Minibinder variants against a DUF1844 domain-containing protein

The target is a DUF1844 domain-containing protein from a Desulfobacteraceae bacterium.

Target sequence: MKKDTDGRENGAAKETARPPLPEVNFSSFIFSLSSTALFHLGEIADPQTGEKKQDLPLAKHSIDTLGMLREKTKGNLSREEEKFLESILTELRLRYVKLTK

Starting binder sequence: SGEAKPGAQSIRDAIEFAEAYLRMLENGEDVEFAIKQLKFKIKALEILMEAMDDLTDEVYEEFDEFKREFEELKEEYERRKQ

Here is the predicted structure of the unmutated complex.
Amino acid sequence: MKKDTDGRENGAAKETARPPLPEVNFSSFIFSLSSTALFHLGEIADPQTGEKKQDLPLAKHSIDTLGMLREKTKGNLSREEEKFLESILTELRLRYVKLTK
Amino acid sequence: SGEAKPGAQSIRDAIEFAEAYLRMLENGEDVEFAIKQLKFKIKALEILMEAMDDLTDEVYEEFDEFKREFEELKEEYERRKQ
């Protein structure tokens, strides 16, 4: 597989305003959505304030978004992508249920 | 164990996505923002990797290396700031 971090661009663009971002892929996108869900579940502190905050409606919204993506991508994911998404959804839903009891 | 797990590449992809913030830190761009983003993403990775508990030693080594590089760059920044 190619250089995942765009190493070919490093030597030419070091003084630009912003370094190139890595290529978009499904797993990094799912990671970002899951991180948002964990934050709203109160599992990760706000990086700005250092405080934990829980917003269950927004957590549910983030988790439901991942669930929708699972349905829309059914049959089109690699085995690794499918396992990653399944594991994440299972974990997030479990945490959500525990907090709503 | 000898079994590659389907989620290992997905975790590597997530680490590589977070490495963009390491490059911001290394280049001195938006350093305090990059540090905060890295702390956030590292915590998220720790939680998600624990939930997946069947990852390879190679993936854990990559994550440890990523965290070590973050700490080194962060400490260098803090020294120069003082």

All structures and binding effects described here are computed, not measured.

1. Is A14V expected to increase the binder's affinity for the target? Result: Yes, an increase is expected. In the binder's first helix, Ala14 touches only target Phe31, whereas valine also reaches Ser27 and Phe84. Its extra methyl groups probably fill a nonpolar space between the aromatic rings. This variant becomes the reference.

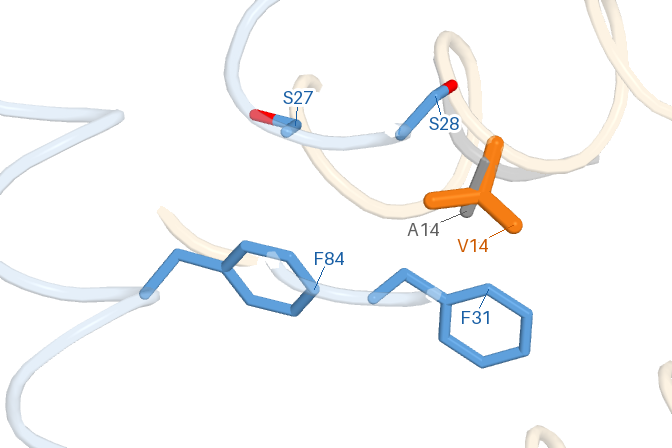
A14V beside target Ser27, Ser28, Phe31 and Phe84, with the old side chain gray, the new one orange and target residues blue. Dashes in these pictures mark polar contacts in a single prediction; only those that persist from model to model count as bonds in the text.

2. Does L45H tend to improve or spoil predicted binding? Result: It spoils predicted binding badly. Like leucine, histidine at this second-helix position meets target Phe31, but the binder shifts and its Ser10 loses target Ser27 and Phe84. A polar ring may be a poor substitute for leucine's hydrophobic surface.

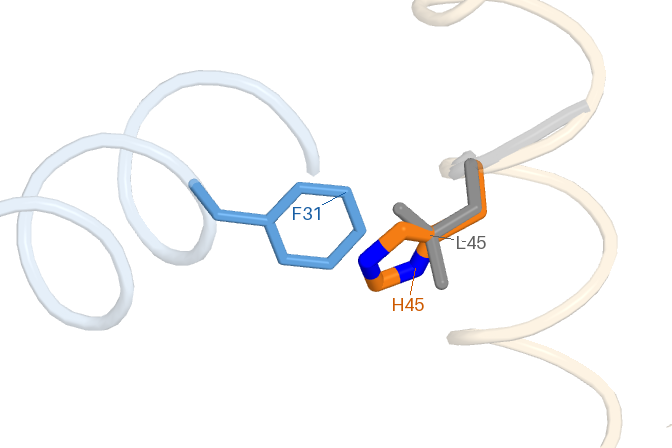
L45H beside target Phe31.

3. Is S10R/A44R predicted to strengthen or weaken binding? Result: Predicted to weaken it greatly. In the reference, binder Ser10 hydrogen-bonds to target Ser27 and touches Phe84, while binder Ala44 faces target Phe31 and Ser35. The variant cannot be placed reliably on the target. Long, charged side chains may not fit these sites, but neither mutation can be singled out.

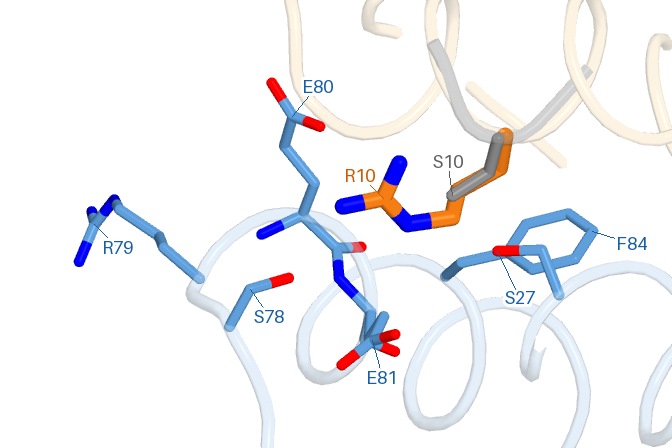
S10R overlaid on the reference pose, near target Ser27, Glu80 and Phe84.

4. Is G2E/V14W expected to raise affinity? Result: No; a large decrease is expected. Binder position 2, in a loop, has no lasting target contact with either residue. Trp14 keeps target Phe31 but loses valine's contacts with Ser27 and Phe84, and binder Ile11 also leaves Phe84. Tryptophan's bulk is the likelier cause, though it is not tested alone.

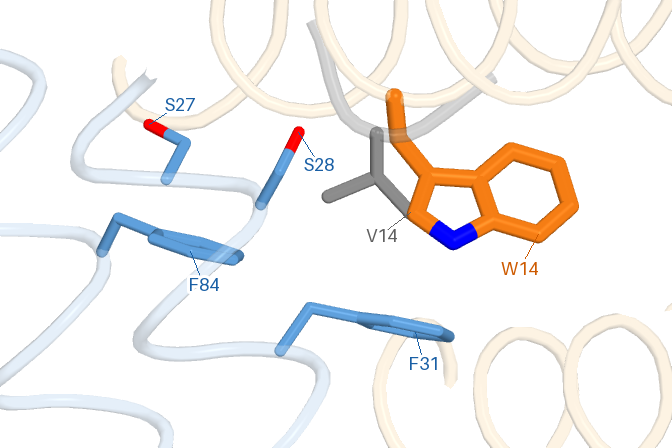
V14W with target Ser27, Ser28, Phe31 and Phe84.

5. Does A44M tend to help or harm predicted binding? Result: It does great harm in the prediction. Methionine keeps alanine's contacts with target Phe31 and Ser35 and adds Ser34, Leu38 and Ile44. However, binder Ile11 loses target Phe84 and binder Ala20 loses Pro22. The longer side chain may wedge the surfaces apart despite touching more residues itself.

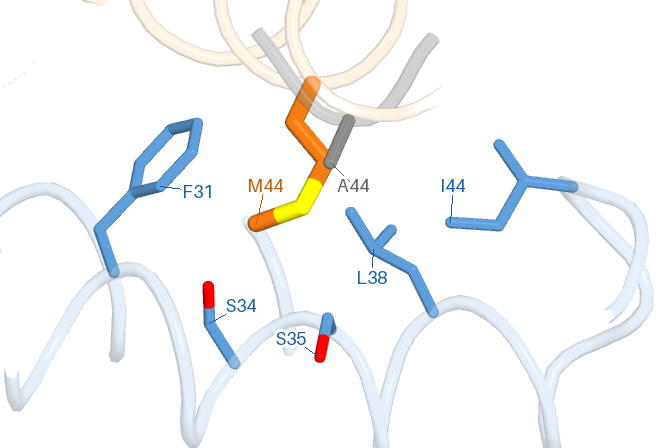
A44M among target Phe31, Ser34, Ser35, Leu38 and Ile44.

6. Is K36H/F40A predicted to strengthen or weaken binding? Result: Neither; predicted binding stays about the same. In the binder's second helix, His36 retains lysine's contact with target Pro47, hydrogen-bonds to the Gln48 backbone and reaches Thr49 and Gly50. Ala40 keeps Pro47 but gives up phenylalanine's contacts with target Ser35, Phe39 and Ile44. The ring may be dispensable, or histidine may compensate. Neither mutation is kept.

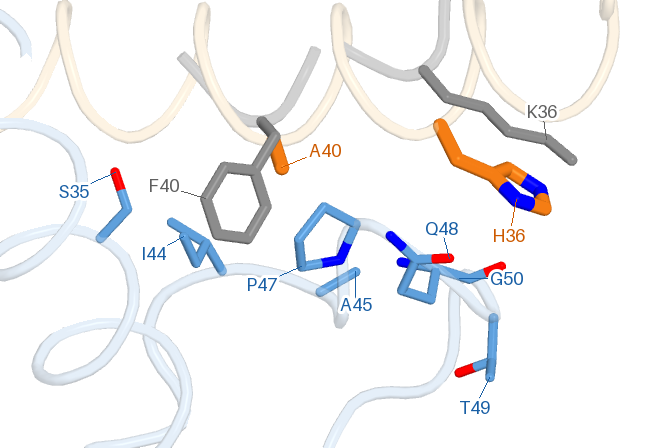
K36H/F40A near target Ser35, Ile44, Pro47, Gln48, Thr49 and Gly50.

7. Is E3K expected to increase affinity? Result: No; little change is expected. Neither glutamate nor lysine engages the target consistently from this loop near the binder's N-terminus, which may explain why reversing the charge matters so little. The reference stands.

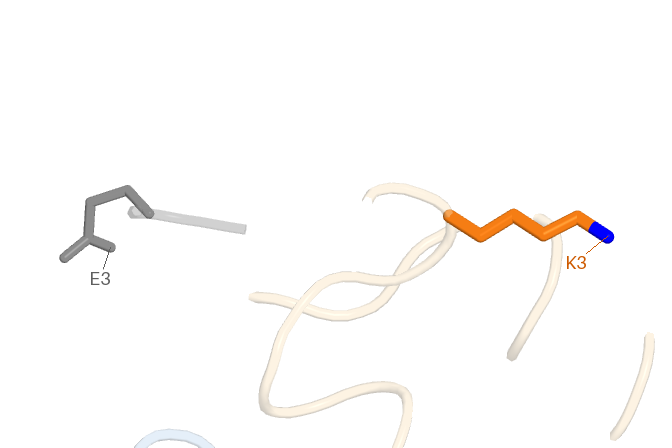
E3K with the old binder overlaid on the new pose and no target residue near enough to draw.

8. Does A44I tend to improve or spoil modelled binding? Result: It spoils modelled binding severely. Isoleucine adds target Leu38 and Ile44 to alanine's Phe31 and Ser35, but binder Pro6 loses target Glu80 and binder Ile11 loses Phe84. As with methionine, extra bulk here seems to unseat the first helix.

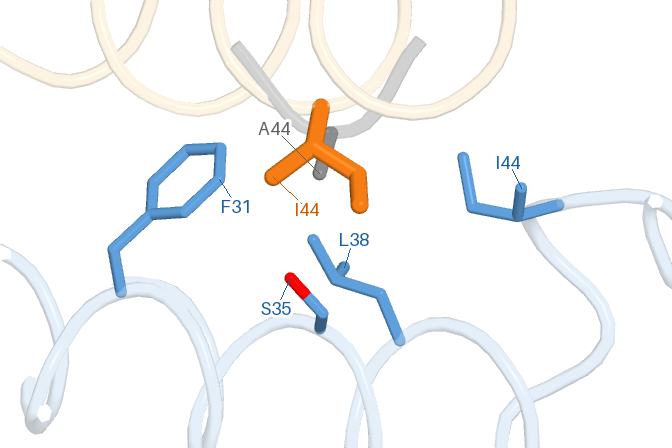
A44I among target Phe31, Ser35, Leu38 and Ile44.

9. Is S10A/F17Y predicted to strengthen or weaken binding? Result: Predicted to strengthen it. Binder Ala10 gives up serine's hydrogen bond to target Ser27 but stays against Phe84. Tyr17, like phenylalanine, lies against target Pro22 and Ser28, and binder Asp13 gains a backbone hydrogen bond with target Asn25. Alanine may favor the helix and tyrosine may suit the polar surroundings, but their effects cannot be separated. Both join Val14 in the new reference.

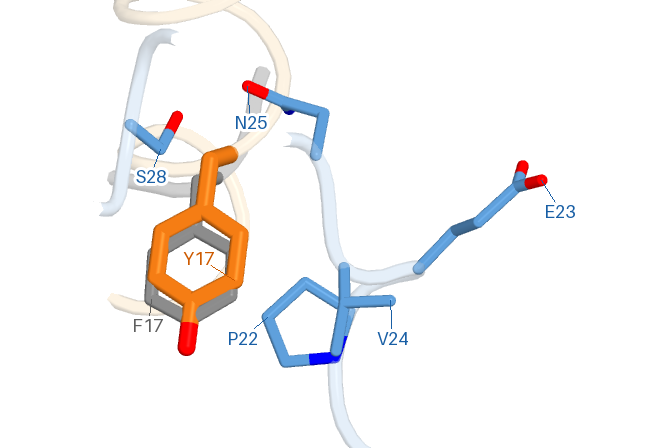
F17Y beside target Pro22, Glu23, Val24, Asn25 and Ser28.

10. Is D13N/L45R expected to raise affinity? Result: No; a steep drop is expected. Binder Asp13 makes backbone hydrogen bonds with target Asn25 and Ser28, while asparagine bonds only to Ser28. Arg45 still meets target Phe31, but the binder shifts and its Ala10 leaves target Phe84. The resemblance to L45H suggests that position 45 tolerates polar residues poorly, although D13N may contribute.

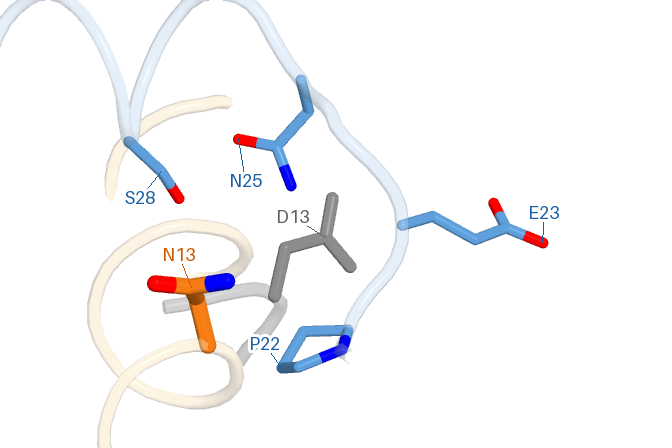
D13N with the old binder overlaid on the new pose, near target Pro22, Glu23, Asn25 and Ser28.

11. Does G7L tend to help or harm predicted binding? Result: It seems to do neither in the prediction. Gly7, in the binder's first helix, has no persistent target contact, whereas leucine reaches target Lys83, Phe84 and Ser87. The contacts do not explain why this added hydrophobic surface brings no gain. Glycine stays.

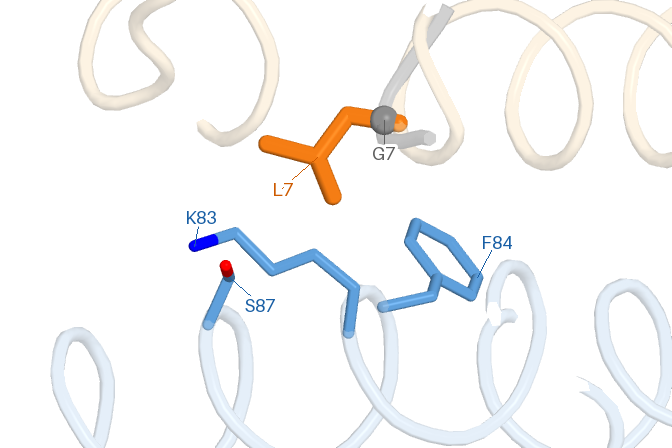
G7L beside target Lys83, Phe84 and Ser87.

12. Is P6L/A44T predicted to strengthen or weaken binding? Result: Neither; predicted binding is about level. Leu6, early in the binder's first helix, touches target Glu80 and Lys83 as proline does. Thr44 keeps target Phe31 and Ser35, hydrogen-bonds to the latter and reaches Leu38, while binder Leu48 loses Leu38. Gains and losses may cancel, and the reference is unchanged.

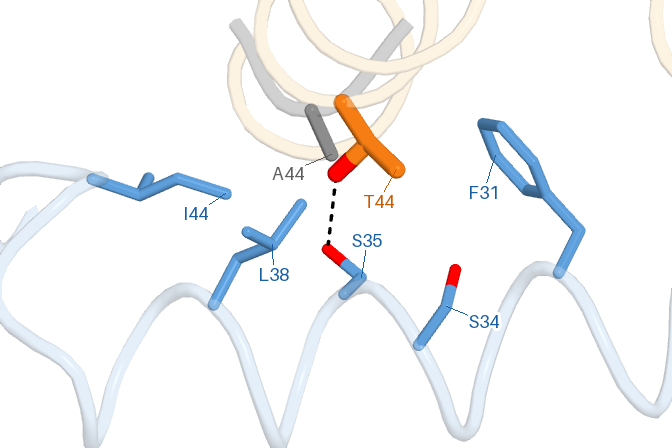
A44T, from P6L/A44T, among target Phe31, Ser34, Ser35, Leu38 and Ile44.

13. Is A44S expected to increase affinity? Result: No; essentially no change is expected. Serine preserves alanine's contacts with target Phe31 and Ser35 and adds a hydrogen bond to Ser35. It appears small enough to fit, but the bond may only repay the cost of taking its hydroxyl out of water. Alanine stays.

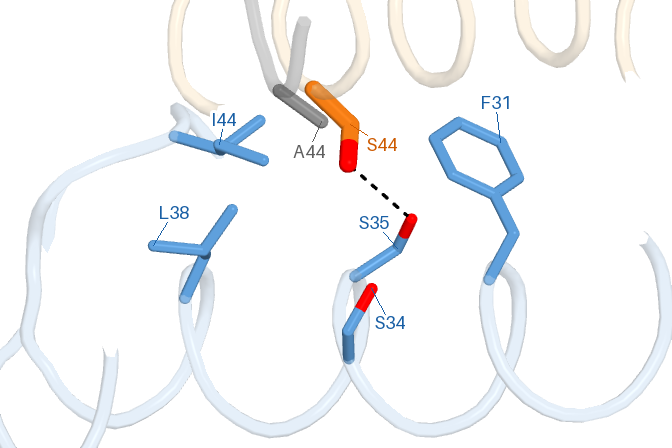
A44S among target Phe31, Ser34, Ser35, Leu38 and Ile44.

14. Does A10V/A44T tend to improve or spoil predicted binding? Result: It spoils predicted binding sharply. Binder Thr44 again touches target Phe31 and hydrogen-bonds to Ser35. Val10 adds target Ser27 and Glu80 to alanine's Phe84, but binder Ile11 loses Phe84 and binder Asp13 loses its backbone hydrogen bonds with Asn25 and Ser28. Since threonine is tolerated alongside P6L, crowding by valine is the likelier cause.

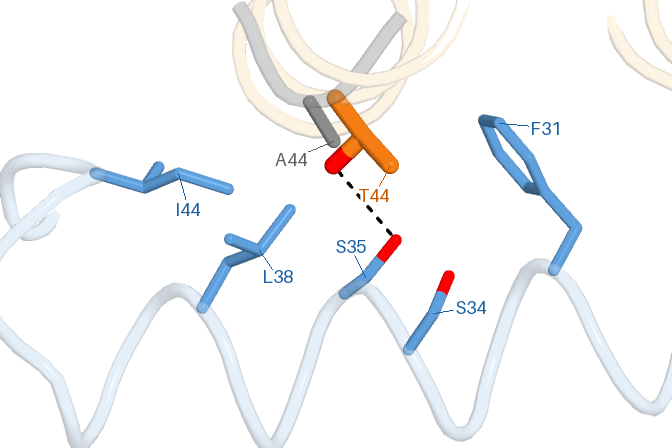
A44T, from A10V/A44T, among target Phe31, Ser34, Ser35, Leu38 and Ile44.

15. Is Y17L predicted to strengthen or weaken binding? Result: Predicted to weaken it. Leucine keeps tyrosine's contact with target Pro22 but not with Ser28. Binder Asp13 loses its backbone hydrogen bonds with the target, and binder Val14 loses Ser27. A flat aromatic ring against proline may seat this part of the helix better. Tyrosine stays.

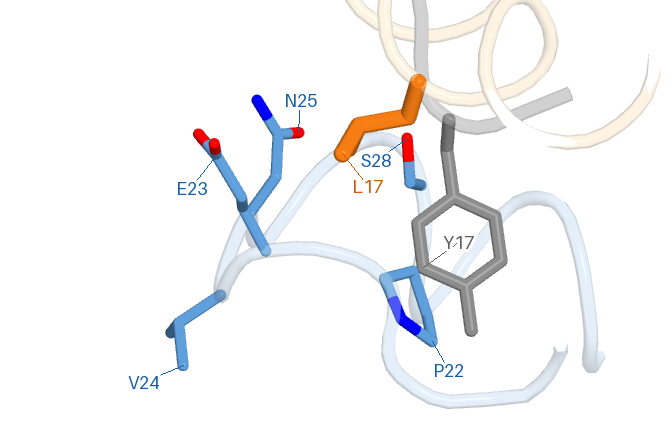
Y17L beside target Pro22, Glu23, Val24, Asn25 and Ser28.

16. Is A44T alone expected to raise affinity? Result: No; about the same affinity is expected. Threonine keeps alanine's contacts with target Phe31 and Ser35 and hydrogen-bonds to Ser35, while binder Leu48 trades target Leu38 for Phe84 and Ile88. The mutation is not kept, but its neutrality points to A10V as the damaging part of variant 14.

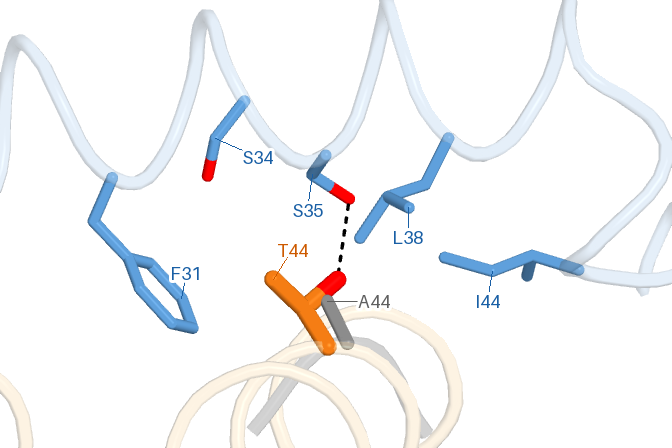
A44T among target Phe31, Ser34, Ser35, Leu38 and Ile44.

17. Does V14Q tend to help or harm modelled binding? Result: It harms modelled binding greatly. Glutamine keeps target Phe31 and hydrogen-bonds to Ser28, but loses valine's contacts with Ser27 and Phe84. Binder Ile11 also leaves Phe84. A longer, polar side chain apparently cannot replace compact hydrophobic packing here.

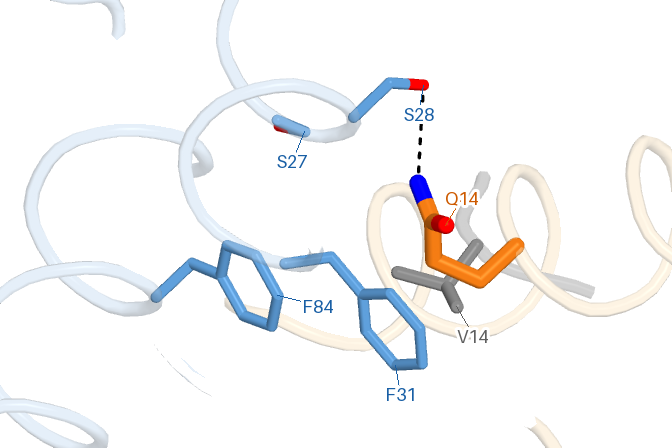
V14Q with target Ser27, Ser28, Phe31 and Phe84.

18. Is P6L/Y17L predicted to strengthen or weaken binding? Result: Predicted to weaken it. Binder Leu6 adds target Arg79 to proline's Glu80 and Lys83, and Leu17 this time retains both Pro22 and Ser28. Yet binder Asp13 again loses its bond with target Asn25, and binder Val14 loses Ser27 and Phe84. The outcome matches Y17L alone, suggesting that the missing ring is responsible.

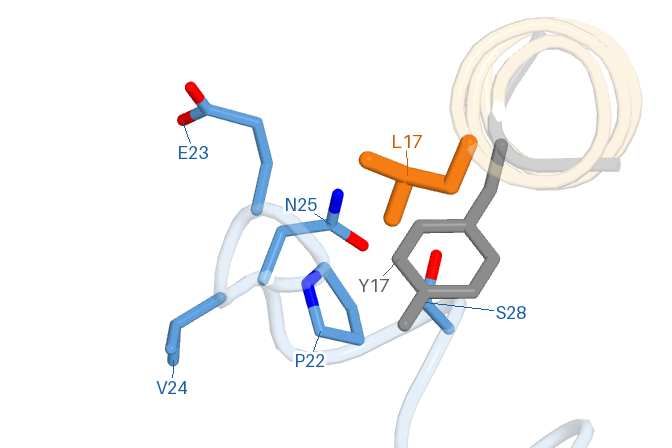
Y17L, from P6L/Y17L, beside target Pro22, Glu23, Val24, Asn25 and Ser28.

The best design is variant 9, which carries S10A/A14V/F17Y. It is predicted to bind far better than the starting binder, and its interface is modelled with confidence.

Final binder sequence: SGEAKPGAQAIRDVIEYAEAYLRMLENGEDVEFAIKQLKFKIKALEILMEAMDDLTDEVYEEFDEFKREFEELKEEYERRKQ

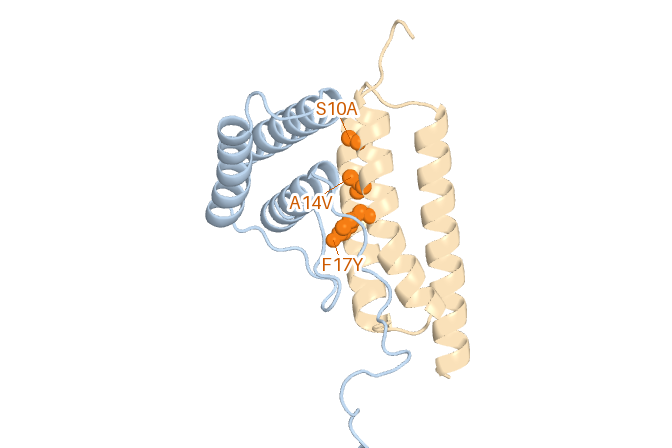
The final complex, with the target pale blue, the binder pale orange and side chains that differ from the start as orange spheres.

The predictions favor two binder helices seated closely around target Phe31 and Phe84. On the first, position 14 wants a compact hydrophobic side chain that reaches both rings, with valine the best tried. Position 10 favors a small residue such as alanine, and position 17 an aromatic ring against target Pro22 and Ser28. Weaker predicted variants often lose the contact between binder Ile11 and target Phe84, or the backbone hydrogen bonds between binder Asp13 and target Asn25 and Ser28.

On the second helix, the predictions favor leucine at position 45 against target Phe31, and a small residue at position 44, where alanine, serine and threonine perform alike. The mutations tried at binder positions 3, 6, 7, 36 and 40 offer no predicted gain. The changes to avoid are bulk at 10 or 44, large or polar residues at 14, polar residues at 45 and loss of the ring at 17. Extra contacts at one position are a poor guide when the rest of the binder loses its seating.